# Editing a nanobody against a DUF3791 protein

The target is a DUF3791 domain-containing protein from Bacteroidales.

Target sequence: MNEQIDIPAELYEDEVVCFFADRYHTSTENVVRCFLVQDGICPEQENEPITFRLEDNEMEIMRGLIYGSHS

Starting nanobody, numbered sequentially: QVQLVETGGGLVQAGGSLRLSCAASGNLSDINVTGWYRQAPGKQRELVAAISRDGITIYADSVQGRFTISRDNAKNAVYLQMNSLTPEDTAVYFCNAFLTRRDGPLWRKVYWGQGTQVTVSS

Modelled complex:
């Protein structure tokens, strides 16, 4: 699927992203994909369903890691 | 650039408390996420807690309810209050920082402190 945001490869090895992957028993790729769907950046694809949901505080941490700057 | 220094480690008996401090030489308000991590001998480094610029927190399950992360942007400091310590908490504790992105991604410039030893005896 196309990416609307350039996700640096280092993010998929980030220790916080790895922590979420372990918590939800999934891959870091799926954690990032879940974030992008929940944040409204990407639509959920029917052939790649999201099977978990990040909590509001987890979403806020992810926003800090991915976007960095936001007003 | 940011330099991070951890203090507050030491030897403590099980059931005790310690407060770790992470002093930043740069402007902490430019950092969107900071965290505390730990590494025990023979284990990989693991997240303990992280906190956003706005004070939103996450915790590892093993420390939930016992540890509290906080930040004081005016003092350029991040803290980890550690209560009800057990020998399994023995590790070197590190803080880190991700820089605020103004024009692009800066998280590739993750800064780590040198660590502070925490030893919990039975």
């Amino acid at each position: 699927m196309n990416e609307q945001i350039d996700i640096p490869a280092e993010l998929y090895e980030d220790e916080v992203v790895c922590f979420f992957a372990d918590r939800y028993h999934t891959s870091t790729e799926n954690v990032v994909r879940c974030f992008l769907v929940q944040d409204g950046i990407c639509p959920e694809q029917e052939n790649e369903p999201i099977t978990f949901r990040l909590e509001d505080n987890e979403m806020e941490i992810m926003r800090g890691l991915i976007y960095g700057s936001h007003s | 650039q940011v330099q991070l220094v951890e203090t507050g480690g030491g030897l403590v008996q099980a059931g005790g408390s310690l407060r770790l401090s992470c002093a930043a030489s740069g402007n902490l308000s430019d950092i969107n996420v900071t965290g505390w991590y730990r590494q025990a001998p023979g284990k990989q480094r693991e997240l303990v807690a992280a906190i956003s610029r706005d004070g939103i927190t996450i915790y590892a399950d093993s420390v939930q309810g016992r540890f509290t992360i906080s930040r004081d942007n005016a003092k350029n400091a991040v803290y980890l209050q550690m209560n009800s310590l057990t020998p399994e908490d023995t590790a070197v504790y590190f803080c880190n920082a991700f820089l605020t992105r103004r024009d692009g991604p800066l998280w590739r410039k993750v800064y780590w402190g040198q660590g502070t030893q925490v030893t919990v005896s039975s």

All structures and outcomes here are computed predictions, untested by experiment.

## A50->M and W107->L

Q: Is this mutant predicted to bind at least as well as the starting design, the current lead?

A: No, it falls far short. Binder A50 in CDR2 only grazes target I61, and W107 in CDR3 has no lasting contact. The mutant cannot be placed reliably on the target. Methionine may be too large for position 50, but the edits are not tested separately.

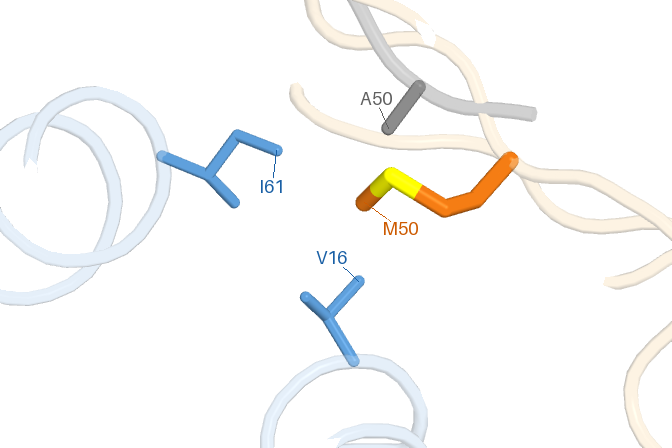
A50->M near target V16 and I61, with the old side chain gray, the new one orange and target residues blue. These views use one predicted model apiece and draw its polar contacts as dashes; the text follows the consensus of the predictions, so the two can differ.

## I51->L and Y59->G

Q: Which way do these CDR2 edits shift predicted affinity?

A: Sharply downward. Either residue at 51 merely brushes target I61. Binder Y59 makes a backbone hydrogen bond to target R23, which disappears with glycine, perhaps because the backbone becomes more flexible.

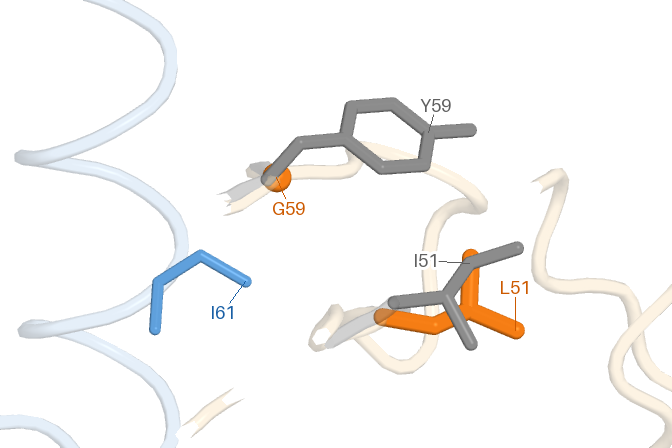
Y59->G and I51->L, with target I61.

## R101->I and R108->N

Q: Are these CDR3 edits expected to enhance or reduce affinity?

A: Neither. The binder gives up R101's contact with target S69 and R108's with P8. However, N108 hydrogen-bonds to the backbone of target G64 and L65, and binder F98 reaches D14. Gains and losses may cancel, and the current lead stays.

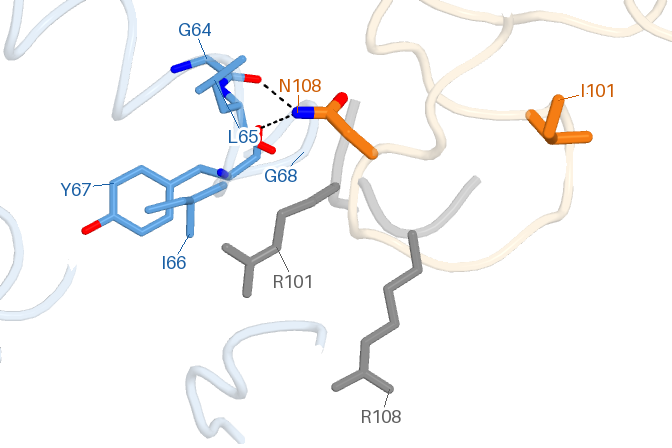
R108->N and R101->I with target G64 through G68, the old binder overlaid on the new pose.

## S52->G and Y59->R

Q: Should this mutant at least match the current lead?

A: No, its predicted binding is far weaker. Binder position 52 still skims target I61, and R59 keeps the backbone hydrogen bond to target R23, so the contacts do not explain the drop.

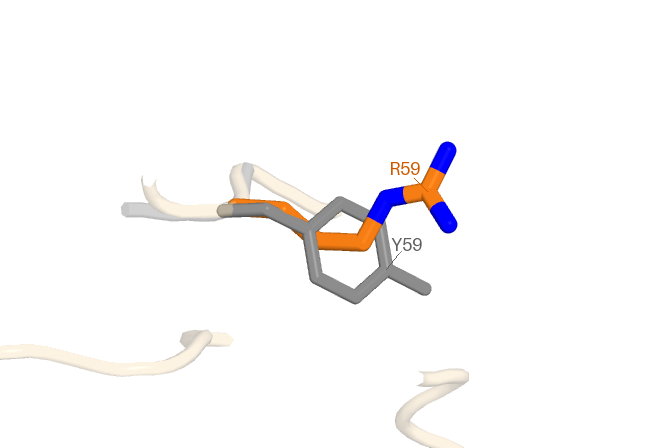
Y59->R, with no target residue near enough to draw.

## A50->M and I51->V

Q: In which direction is affinity likely to move?

A: Steeply down. Binder M50 now presses against target V16, V51 remains at the fringe of I61, and the pose shifts. The added contact may come at the cost of pushing the binder out of position.

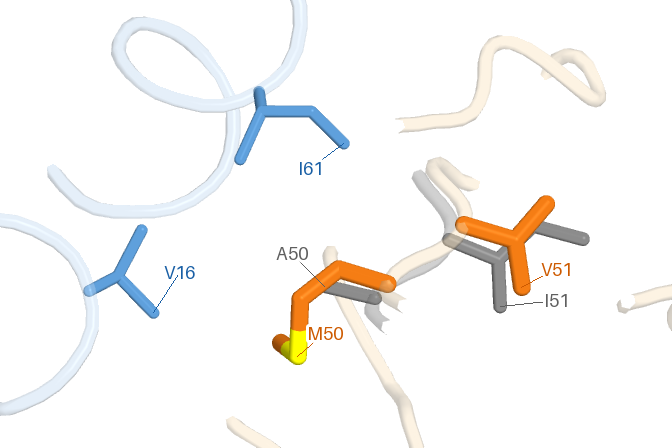
A50->M and I51->V beside target V16 and I61.

## D54->S and I58->V

Q: Is this CDR2 pair predicted to strengthen or weaken binding?

A: Weaken it. Binder I58 nestles among target F19, F20, N57, E58 and I61, whereas V58, in a different pose, retains only F20 and I61. Position 54 goes from no stable contact to grazing target E15. Valine probably fills this largely hydrophobic site less well.

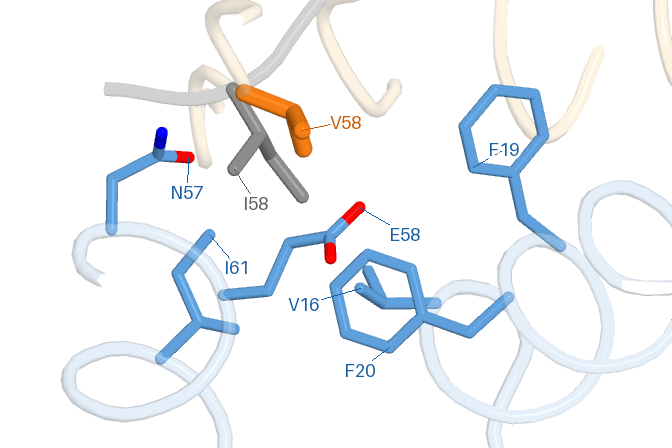
I58->V among target V16, F19, F20, N57, E58 and I61.

## D54->R and R101->V

Q: Does this mutant reach the current lead's predicted affinity?

A: Yes, it roughly matches it, without replacing it. In a changed pose, binder R54 forms a salt bridge with target D14, while V101 loses arginine's contact with S69. A new charge pair does not guarantee a net gain.

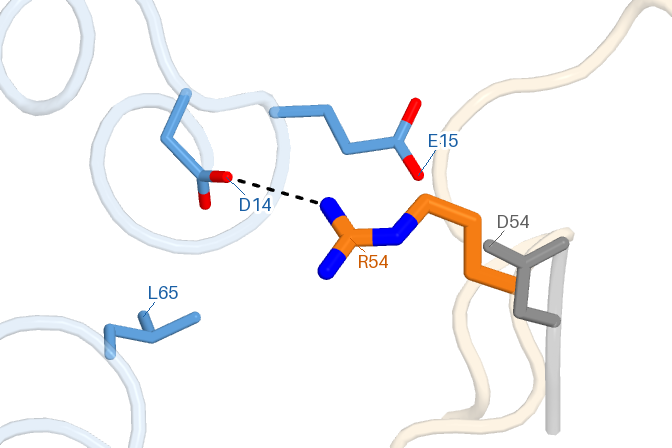
D54->R with target D14, E15 and L65, the old binder overlaid on the new pose.

## I56->T and R108->E

Q: Does modelled affinity rise or fall?

A: It falls a long way, and no dependable pose emerges. Binder I56 rests against target N57 and E60, and R108 against P8. Threonine offers less nonpolar surface, and glutamate brings negative charge toward an acidic target. Either could be responsible.

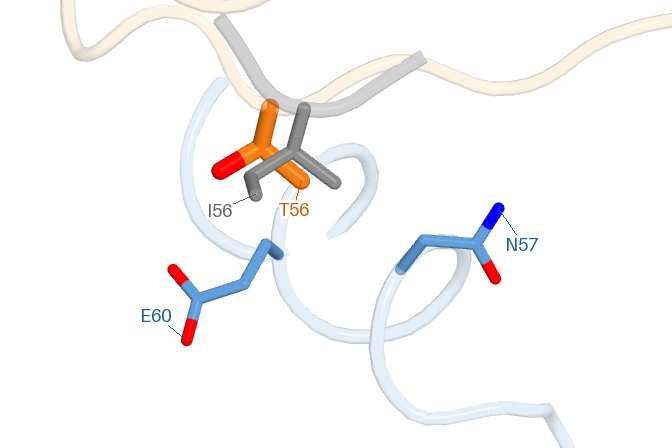
I56->T near target N57 and E60.

## R53->A and T100->V

Q: Should these edits enhance or reduce affinity?

A: They are expected to enhance it, and the mutant becomes the current lead. Binder T100 only brushes target G68 and S69, while V100 settles against G68. Swapping a hydroxyl for a methyl plausibly suits that exposed backbone. A53 lightly meets target S69, where arginine had no consistent contact. Both edits carry forward, their shares unresolved.

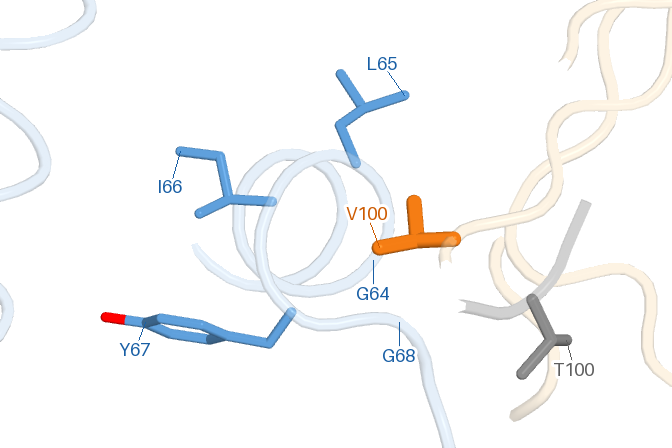
T100->V with target G64 through G68, the old binder overlaid on the new pose.

## D54->G and F98->I

Q: Is this mutant expected to equal or beat the current lead?

A: Yes, it surpasses it, and both edits are kept. In the current lead, binder D54 lies close to target E60, and glycine removes that likely repulsion. I98 keeps phenylalanine's hydrophobic contact with target L65 but drops the one with charged D14. Either change could help.

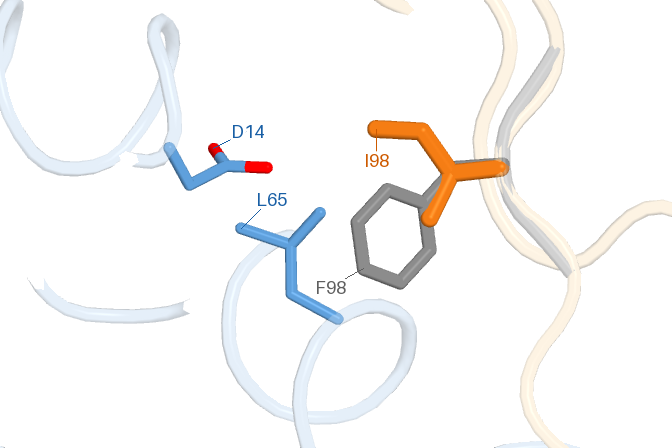
F98->I beside target D14 and L65.

## I58->Q and V100->I

Q: Where do these edits take predicted affinity?

A: Far lower, with no trustworthy pose. Glutamine puts a polar amide where binder I58 meets target F19, F20 and I61. Isoleucine adds bulk where V100 now lies against target L65 and G68. Both are plausible causes.

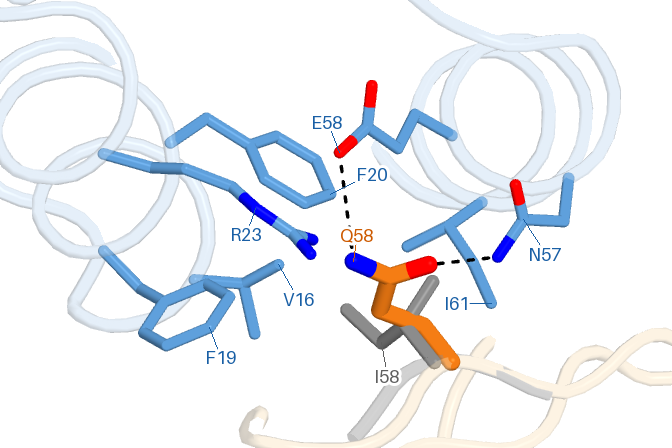
I58->Q amid target V16, F19, F20, R23, N57, E58 and I61.

## S52->Y and T57->V

Q: Is the expected effect on binding favorable or unfavorable?

A: Strongly unfavorable, and the binder's placement becomes uncertain. Binder S52 sits at the edge of target E60 and I61, where tyrosine may not fit. Binder T57 hydrogen-bonds to target N57 through its backbone, which valine could in principle also do.

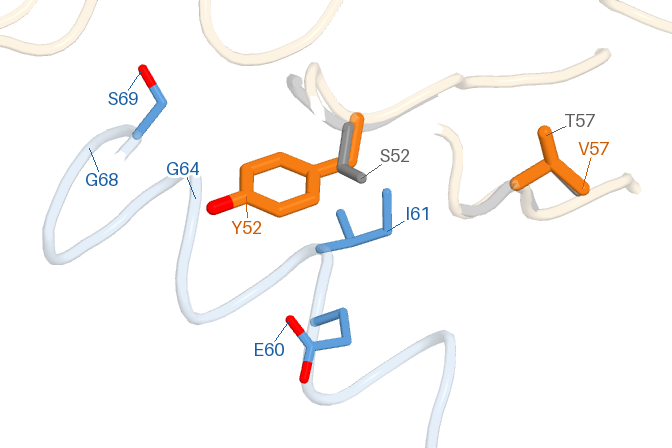
S52->Y and T57->V near target E60, I61, G64, G68 and S69.

## T57->A and L106->A

Q: Can this mutant hold the current lead's predicted affinity?

A: Yes, it about matches it, and the current lead is retained. Binder A57 preserves the backbone hydrogen bond to target N57, so threonine's side chain seems dispensable. A106 loses leucine's contact with target P8 at little apparent cost.

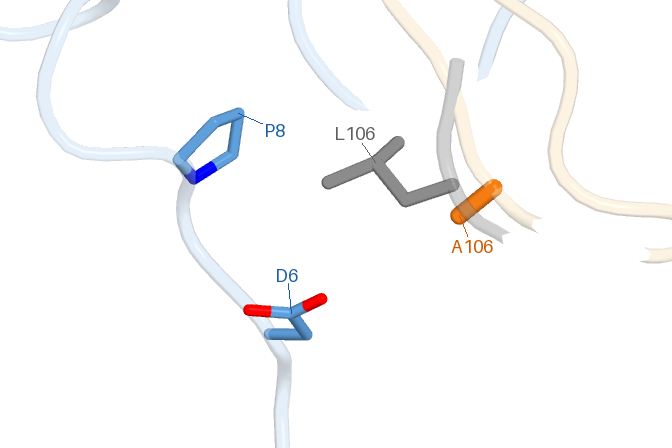
L106->A near target D6 and P8.

## N32->G and G55->D

Q: Which way is affinity predicted to go?

A: Upward, making this mutant the current lead. Binder N32 in CDR1 contacts target G64 and G68 and hydrogen-bonds to S69, all of which glycine only skims. Position 55 stays clear of the target. Elsewhere, binder A53 closes onto S69, V100 reaches Y67, and R108 hydrogen-bonds to L65's backbone. Removing asparagine may let neighboring loops settle closer, although D55 could contribute indirectly.

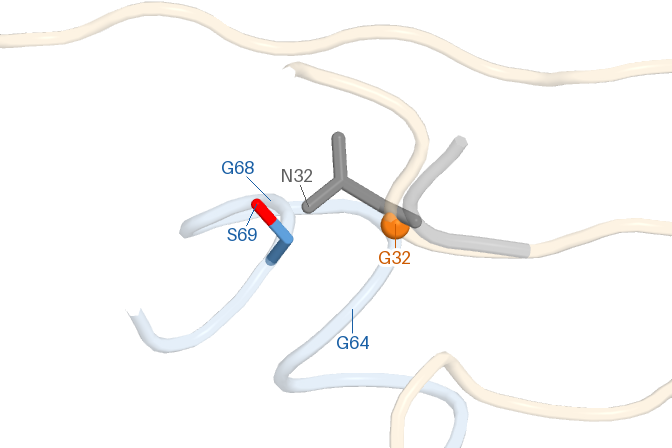
N32->G beside target G64, G68 and S69.

## G32->N and S52->Y

Q: Are these edits likely to enhance or reduce affinity?

A: Predicted affinity is greatly reduced. Binder N32 regains target G68, Y52 leans on E60, I61 and G64, I56 gains I61, and V100 gains L65. However, A53 leaves S69, and I58 loses N57 and E58. Tyrosine may wedge CDR2 out of place, although restoring asparagine could also hurt.

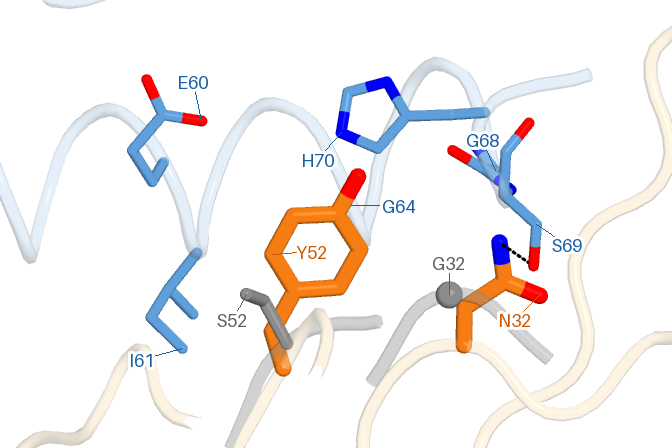
S52->Y and G32->N with target E60, I61, G64, G68, S69 and H70.

## A50->M and V100->L

Q: Is this mutant predicted to be at least as good as the current lead?

A: No, it is far behind, with no reliable binding geometry. Leucine may overfill binder V100's place against target Y67 and G68. Methionine at 50, near target I61, is also suspect, since every mutant carrying it fares badly.

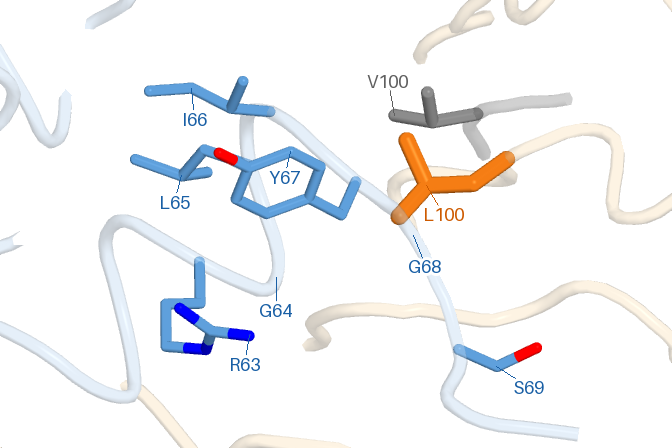
V100->L with target R63 through S69, the mutant overlaid on the earlier design's pose.

## What this target wants

The best design carries N32->G, R53->A, D54->G, G55->D, T100->V and F98->I. Its predicted binding is far better than the starting design's, and its interface is modelled with confidence.

Final sequence: QVQLVETGGGLVQAGGSLRLSCAASGNLSDIGVTGWYRQAPGKQRELVAAISAGDITIYADSVQGRFTISRDNAKNAVYLQMNSLTPEDTAVYFCNAILVRRDGPLWRKVYWGQGTQVTVSS

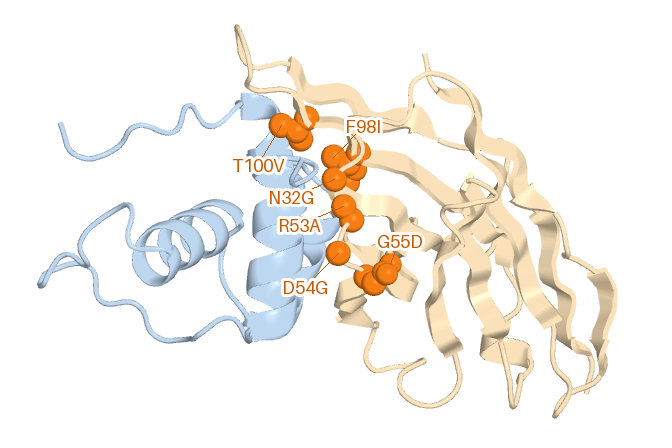
The final complex, with the target pale blue, the binder pale orange and changed side chains as orange spheres.

The predictions favor hydrophobic side chains of well-matched size at the core. Binder I58 fills the site around target F19, F20 and I61, flanked by L47 and I56. Binder V33 and I98 cover target L65, and V100 meets Y67 and G68.

Polar contacts surround this core. Binder R45, D61 and R108 form salt bridges with target E15, R23 and D14, respectively, while Y37 and W112 also lie against E15. The backbones of binder S29, T57 and Y59 hydrogen-bond to target S69, N57 and R23, and binder R102 bonds to the backbone of target D6 and I66.

The predictions also favor small residues at binder 32, 50, 53 and 54, with serine kept at 52 and tyrosine at 59. They argue against bulk at 50, 52 or 100, a shorter or polar residue at 56 or 58, and negative charge at 54 or 108. Because every edit is tested with a partner, these preferences remain inferences.